# Designing a nanobody against shikimate kinase

The target is shikimate kinase from Cytophagia, possibly one domain of the protein: MQHLRLFLVGLAGSGKSTLGKQLAERLGAPFYDLDSQIENRVGMSIPEYFSQQGQANFRIQESECLNELIATQDSFVLATGGGAPCFHFNMDAMNEHGTTIYLDVNPGDLALRILEDGVENRPLLKSYDQQDLIAEIRAMKEKRQGFYQQAQIKIRDNQITVDMIVSELKSAGKL

The starting nanobody is: EVQLVESGGGLVQAGGSLRLSCVASGILYSMDDMAWYRQPPGNERDWVATIEFLFTYYADSVKGRFTVSRDNAKNTLYLQMNSLEPEDTATYYCWDEIEDIWGQGTLVTVSS

Backbone model:
């Protein structure tokens, strides 16, 4: 394997950034967060960009930023936003140019993590109790599942660890 | 196949309020990754608001006046429009970004 590009996909709260940083450190590779790379590229926060340019333009920047990383970086661990696989053939691009890893945390555990983190940047969260939130997460997972299930590596566990990710990569011949 | 149908448009005086609905027909799914757009008479379609998971985003021209929300049990997306101005006059459309489908639109006319 001449390049080691690892792409973490999954719902918000699945641990893509935390586990991605740990995985990158374990493998001696750079870590990138796609949302941070988009913000650097556009020179403003994602909410500011949405307010000025709208949803469709954000998805274009997301795709262009992803492809720029692929074109310019040989090795990395990339945490993607939960929606990134669903647009502009991004999942195809990631599968073609590296190894995709779906962090499949069940909706109940995701709900607990989201509630524990609080509502600061999640204005709709205030309207949900735990069962309502679980139902919302399940519905969103079903809508996106056709994209996430295209991942080369799928890890389903209530508490995913970097050791599990490394083990799955080795079993798949990716390390 | 999913179809989106908007409703709730009409004639309203400036300063008034309207609530638009967008109902998805077909198989139950999430009203997520969805947006409202509007097309003023003789102009291009402009983005208004987006709902993505637990986040909402608004165009600067409507921020603080409009609120997007959803009820997944009813397969319905809402746009609450307050403090309406004549410049808000447009045909309003809902869009499902993942499925790339549009509703037929509902006309909102704000008179001065």

The site is mostly helical. The target offers nonpolar surface around Pro47, Phe50, Leu124 and Met140, positive charge at Arg59, Arg122, Lys143 and Arg144, and negative charge at Glu136. The binder meets it with all three CDR loops and part of its framework.

Structures and outcomes here are all computed, with nothing measured. Residues are numbered sequentially along each chain, not by an antibody scheme. Each design is built on the best design so far and compared with it.

## The rim of the site

Is predicted binding diminished in the Ser30Arg/Thr56Tyr variant? Yes, it is diminished. In the binder's CDR1, Arg30 keeps the serine's contacts with target Ala139 and Lys143 and adds a salt bridge to Glu142. In CDR2, Tyr56 only grazes target Leu124, which the threonine rested against. Binder Asp32 also loses its salt bridge to target Arg144. These losses may outweigh the new charge pair, though neither replacement can be singled out.

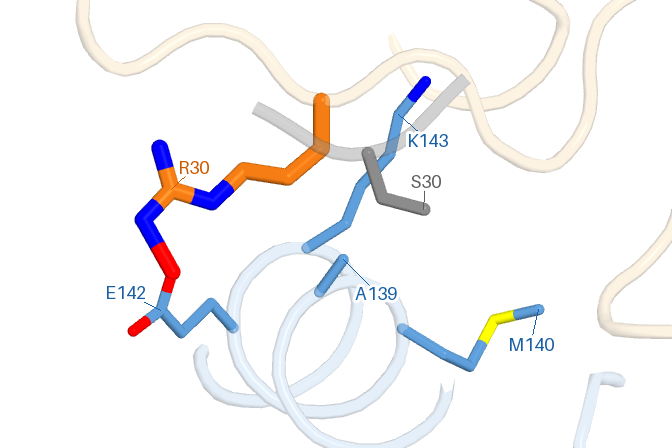
Ser30Arg beside target Ala139, Glu142 and Lys143, with the old side chain gray, the new one orange and target residues blue. These views use one predicted model apiece and draw its polar contacts as dashes; the text follows the consensus of the predictions, so the two can differ.

Does Tyr57Lys compromise binding in the model? Yes, it does. The CDR2 tyrosine lies against target Pro47 and Phe50, while lysine reaches only Phe50, and binder Tyr58 loses its backbone hydrogen bond to target Ser51. A flexible, charged chain probably covers this nonpolar patch less well than a ring.

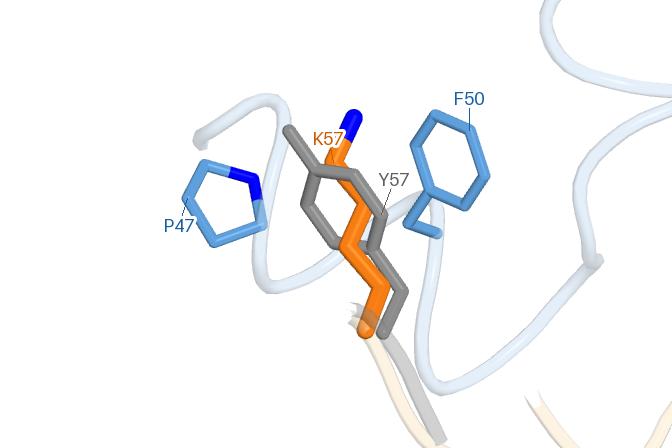
Tyr57Lys with target Pro47 and Phe50.

## CDR3 and its neighbors

What does Glu97His mean for target engagement? Stronger engagement is predicted, and this becomes the best design so far. Histidine in CDR3 gives up the salt bridge to target Arg59 but still touches Gln55, Arg59 and Phe87, and keeps the hydrogen bond to Gln55. Binder Trp95 and Ile98 gain contact with target Ala56 and Phe147, respectively. A largely neutral side chain may suit the spot beside Phe87 better than a carboxylate.

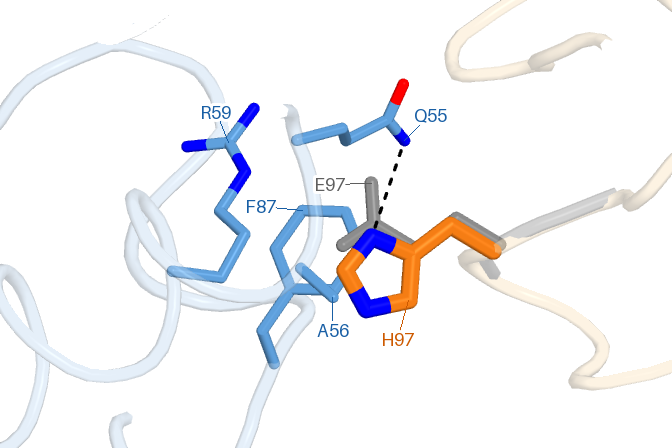
Glu97His among target Gln55, Arg59 and Phe87.

Is the Ser30Asp/Ile98Leu variant expected to bind worse? Yes, far worse. In CDR3, Leu98 touches the same target residues as isoleucine: Cys86, Phe87, Lys143 and Phe147. Asp30 keeps the serine's contacts and adds target Met140, but brings negative charge near Glu136. Repulsion is a plausible cause, although the leucine's different shape could also matter.

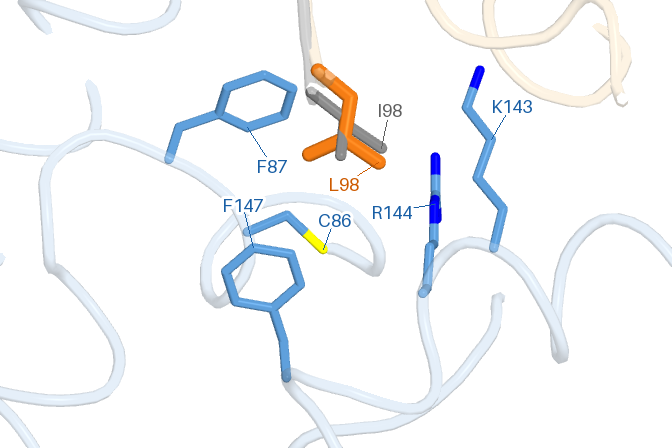
Ile98Leu with target Cys86, Phe87, Lys143 and Phe147.

## CDR2 and the surrounding surface

Does Phe55Asp/Tyr57Ile diminish predicted binding? No, it stays about the same, and the pair is not kept. In CDR2, Asp55 trades the phenylalanine's contact with target Asn121 for a salt bridge to Arg122. Ile57 holds on to target Phe50 but loses Pro47. A gain and a loss may cancel, or both replacements may matter little.

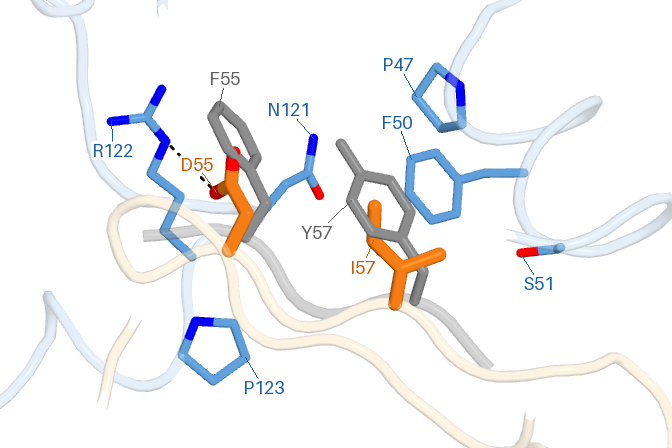
Phe55Asp/Tyr57Ile near target Pro47, Phe50, Asn121 and Arg122.

Does Leu54Arg/Asp96Thr compromise modelled binding? Yes, severely, and the complex can no longer be modelled reliably. Before the change, Leu54 in CDR2 nestles among target Arg122, Leu124, Leu125, Tyr128 and Leu133, while Asp96 in CDR3 pairs with target Lys143. Putting a charge into a greasy pocket and removing a salt bridge could each be costly.

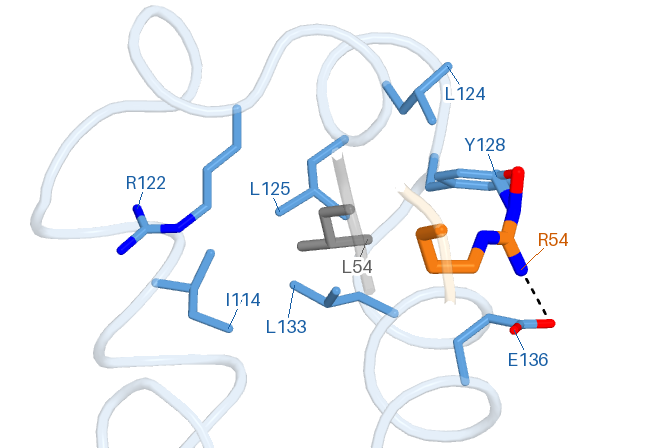
Leu54Arg with target Arg122, Leu124, Leu125, Tyr128 and Leu133.

How does Phe55Ile affect engagement? The prediction is stronger engagement, so it joins His97 in the best design so far. Isoleucine stays against target Arg122 and lets go of Asn121. CDR1 contacts shift too: binder Ser30 gains a hydrogen bond to target Glu136, while binder Asp32 loses its bridge to Arg144 and sits near Glu136. Similar shifts accompanied Phe55Asp/Tyr57Ile, so they do not explain the gain. A compact nonpolar side chain may simply fit better.

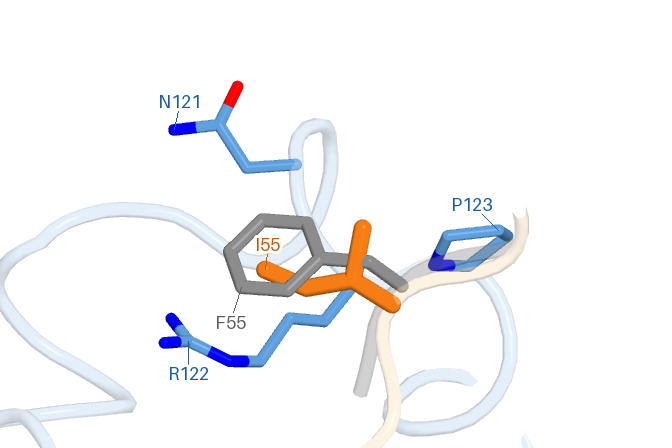
Phe55Ile beside target Asn121, Arg122 and Pro123.

Should the Phe53His variant bind worse, according to the model? Yes, worse. The CDR2 phenylalanine fills a pocket formed by target Leu11, Ala12, Ile114 and Met140. Histidine keeps the backbone hydrogen bond to target Arg122, but of the pocket residues it touches only Met140. The smaller, more polar ring probably leaves the pocket underfilled.

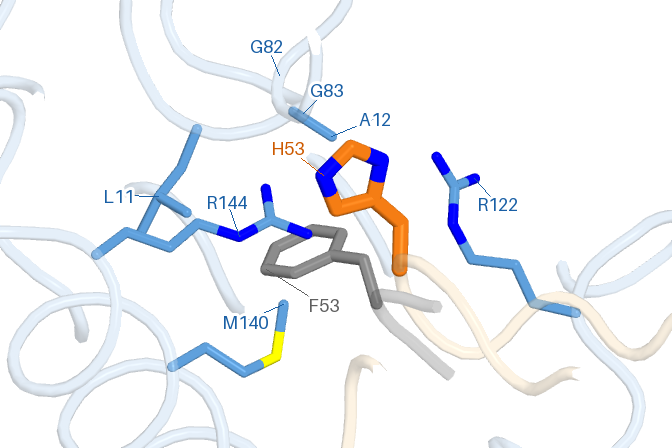
Phe53His with target Leu11, Ala12, Arg122 and Met140.

Is computed binding diminished by Ile51Phe? Yes, greatly. Both side chains touch target Leu124, but with phenylalanine, binder Thr56 loses that residue and binder Ser30 loses target Glu136 and Met140. The bulky ring may push CDR2 and the neighboring loop out of position.

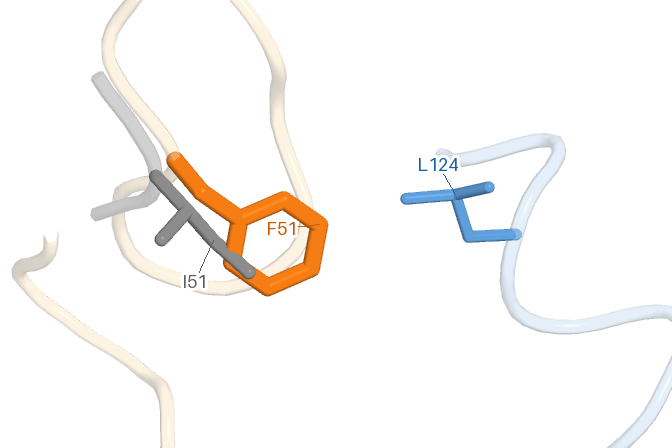
Ile51Phe next to target Leu124.

## The charged middle of the site and CDR1

Does Ile55Arg/His97Glu compromise predicted binding? Yes, it weakens it. Arg55 regains contact with target Asn121 but sets its positive charge beside Arg122. Glu97 restores the salt bridge to target Arg59, reversing an earlier favorable replacement. Both could contribute, and the extra salt bridge does not rescue the design.

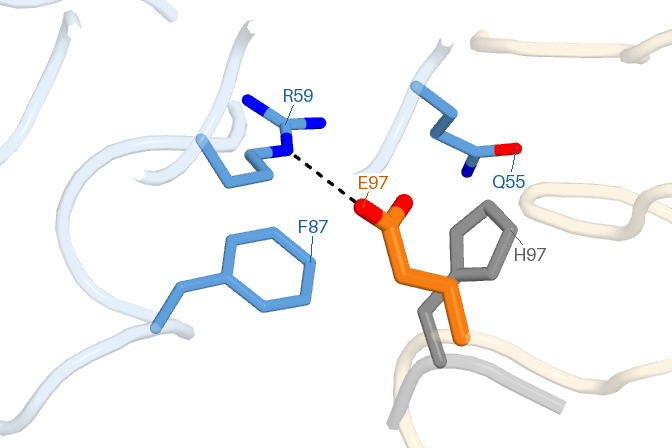
His97Glu with target Gln55, Arg59 and Phe87.

What consequence does Asp33Glu/Phe53Tyr have for engagement? Much weaker engagement is predicted, with no dependable placement of the binder. Asp33 in CDR1 had formed a salt bridge with target Arg144, and Phe53 had occupied the nonpolar pocket. An extra methylene might misplace the charge, or a hydroxyl might not fit the pocket. Even conservative replacements can be disruptive together.

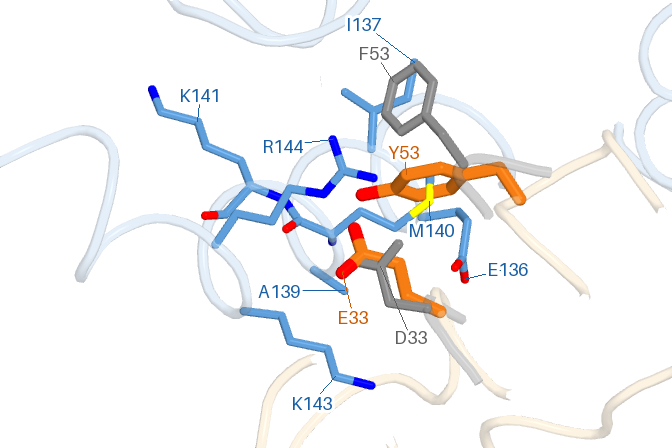
Asp33Glu/Phe53Tyr laid onto the earlier design's pose, near target Glu136, Met140, Lys143 and Arg144.

Is the Leu28Lys variant predicted to bind worse? Yes, it is. In the best design so far, this CDR1 leucine touches target Lys143, whereas lysine finds no lasting partner. Binder Thr50 also stops resting against target Gln55. A positive charge may be unwelcome near Lys143, though the contacts show no direct repulsion.

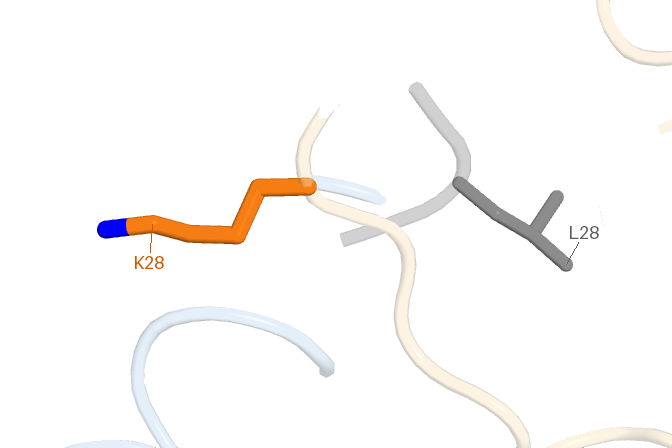
Leu28Lys, with the old binder laid onto the new pose and no target residue near enough to draw.

Does Glu52Gly diminish modelled binding? Yes, sharply. The CDR2 glutamate bridges target Arg59 and Arg144, and glycine makes no consistent contact. Nearby nonpolar contacts rearrange without making up the loss. The arginines probably need an acidic partner here, and glycine may also loosen the loop.

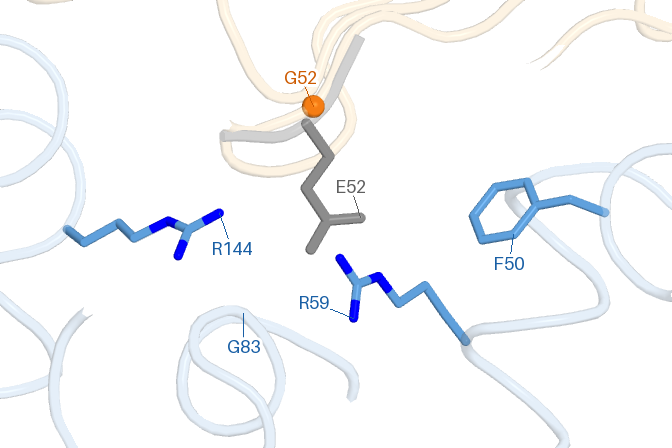
Glu52Gly with target Phe50, Arg59 and Arg144.

Does Leu28Ile compromise binding in the prediction? No, binding is about unchanged, and leucine stays. Isoleucine loses the contact with target Lys143, just as lysine did. That contact therefore seems dispensable, and the lysine's penalty more likely comes from its charge or an effect on the loop.

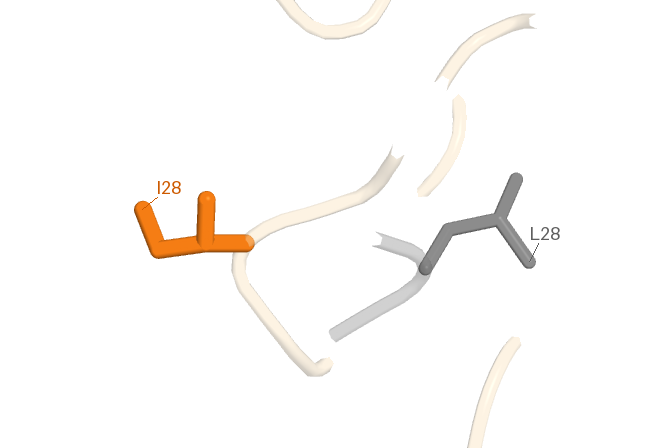
Leu28Ile, with the old binder laid onto the new pose and no target residue within drawing range.

What happens to engagement with Leu28Asp/Asp32Glu? It is predicted to be far weaker. Asp28 has no stable partner on the target. Glu32 keeps the aspartate's contact with target Met140 and its backbone hydrogen bond to Lys143, now also lies against Lys143, and remains near the negative Glu136. Binder Ser30 loses target Met140. These modest changes do not explain so large a drop.

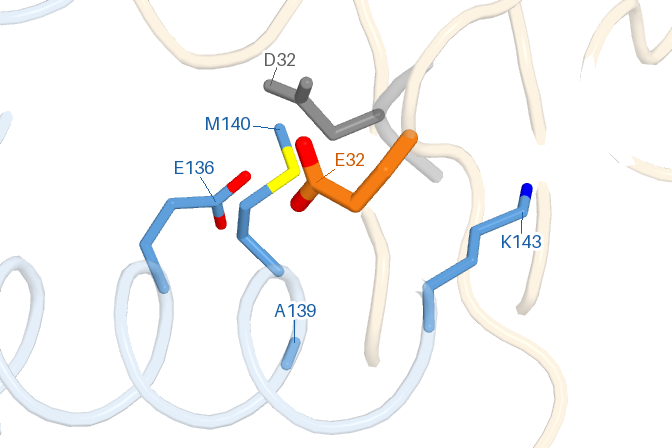
Asp32Glu among target Glu136, Ala139, Met140 and Lys143.

## Across the three loops

Is the Leu28Phe/Tyr57Pro variant expected to bind worse? Yes, much worse. Phe28 loses the leucine's contact with target Lys143, and Pro57 keeps Phe50 but loses Pro47. Binder Ser30 also loses target Glu136 and Met140. Since isoleucine at either position lost the same direct contacts in designs that held steady, backbone strain from proline or the bulk of phenylalanine is a likelier cause.

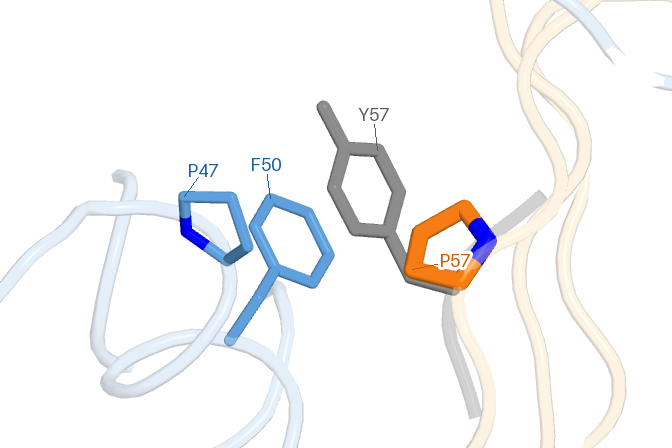
Tyr57Pro beside target Pro47 and Phe50.

Is predicted binding diminished in the Glu52Asp/His97Ile variant? No, it is enhanced, and both replacements enter the best design so far. The shorter Asp52 still bridges target Arg59 and Arg144. Ile97 gives up the hydrogen bond to target Gln55 and instead lies against both Gln55 and Phe87. A well-placed short acid, a better nonpolar fit or both may account for the gain.

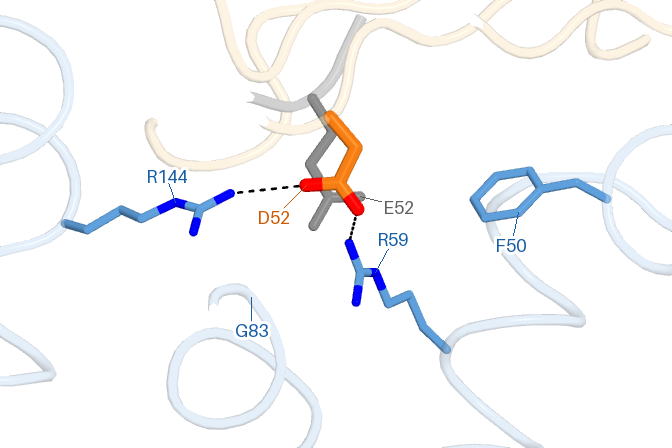
Glu52Asp with target Phe50, Arg59 and Arg144.

Does Asp32Tyr/Tyr57Phe compromise computed binding? Yes, severely. Tyr32 replaces the like-charge encounter with target Glu136 by a hydrogen bond and adds contact with Ala139. Phe57 keeps target Pro47 and Phe50. However, binder Ser30 loses target Glu136, Ala139 and Met140. The large Tyr32 ring may displace it, although the missing hydroxyl at 57 cannot be ruled out.

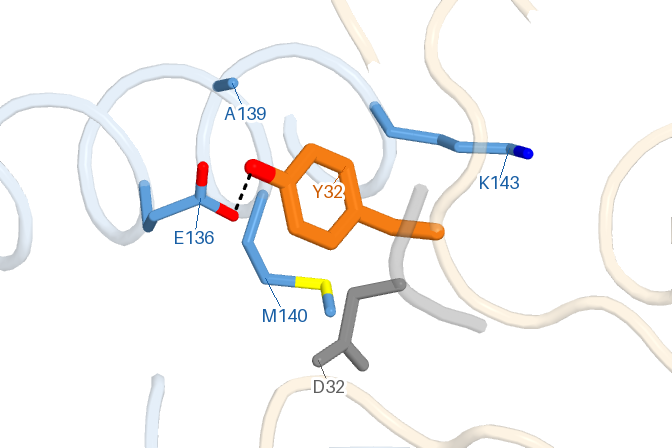
Asp32Tyr with target Glu136, Ala139, Met140 and Lys143.

## The whole interface

The best design overall carries Glu52Asp/Phe55Ile/Glu97Ile, with position 97 reached by way of histidine. Its interface is modelled with confidence, and it is predicted to bind far better than the starting nanobody.

Its sequence is: EVQLVESGGGLVQAGGSLRLSCVASGILYSMDDMAWYRQPPGNERDWVATIDFLITYYADSVKGRFTVSRDNAKNTLYLQMNSLEPEDTATYYCWDIIEDIWGQGTLVTVSS

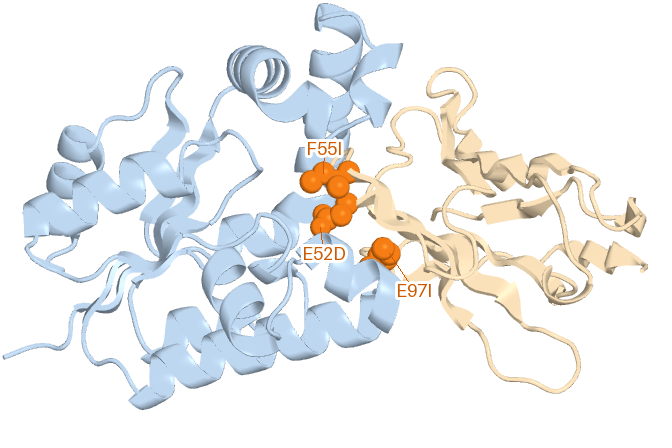
The final complex, with the target pale blue, the binder pale orange and side chains that differ from the start as orange spheres.

The predictions favor a binder that meets the target's positive center with acids. Position 52 needs a carboxylate for target Arg59 and Arg144. Binder Asp33 and Asp96 pair with target Arg144 and Lys143 and are worth keeping, though each was replaced only alongside another residue.

Around these charges, the models favor well-fitted nonpolar side chains: binder Phe53 in the pocket by target Leu11, Ile114 and Met140, Leu54 against Leu125, Ile51 against Leu124, and Ile55 along Arg122. Binder position 97 does better with histidine or, together with Asp52, isoleucine than with glutamate. Binder Tyr57 covers target Pro47 and Phe50, while the small Ser30 hydrogen-bonds to Glu136. Framework residues, including Trp47 against target Phe50, complete the interface but were not varied.

The predictions argue against removing the acid at binder position 52, putting histidine at 53, enlarging 51 to phenylalanine, or placing lysine at 28 or 57. Paired replacements also suggest caution with charge at 30, larger residues at 32, arginine at 54 or 55, and proline at 57. On this target, an added salt bridge or hydrogen bond does not by itself improve predicted binding, and the fit of the neighboring residues appears to matter as much.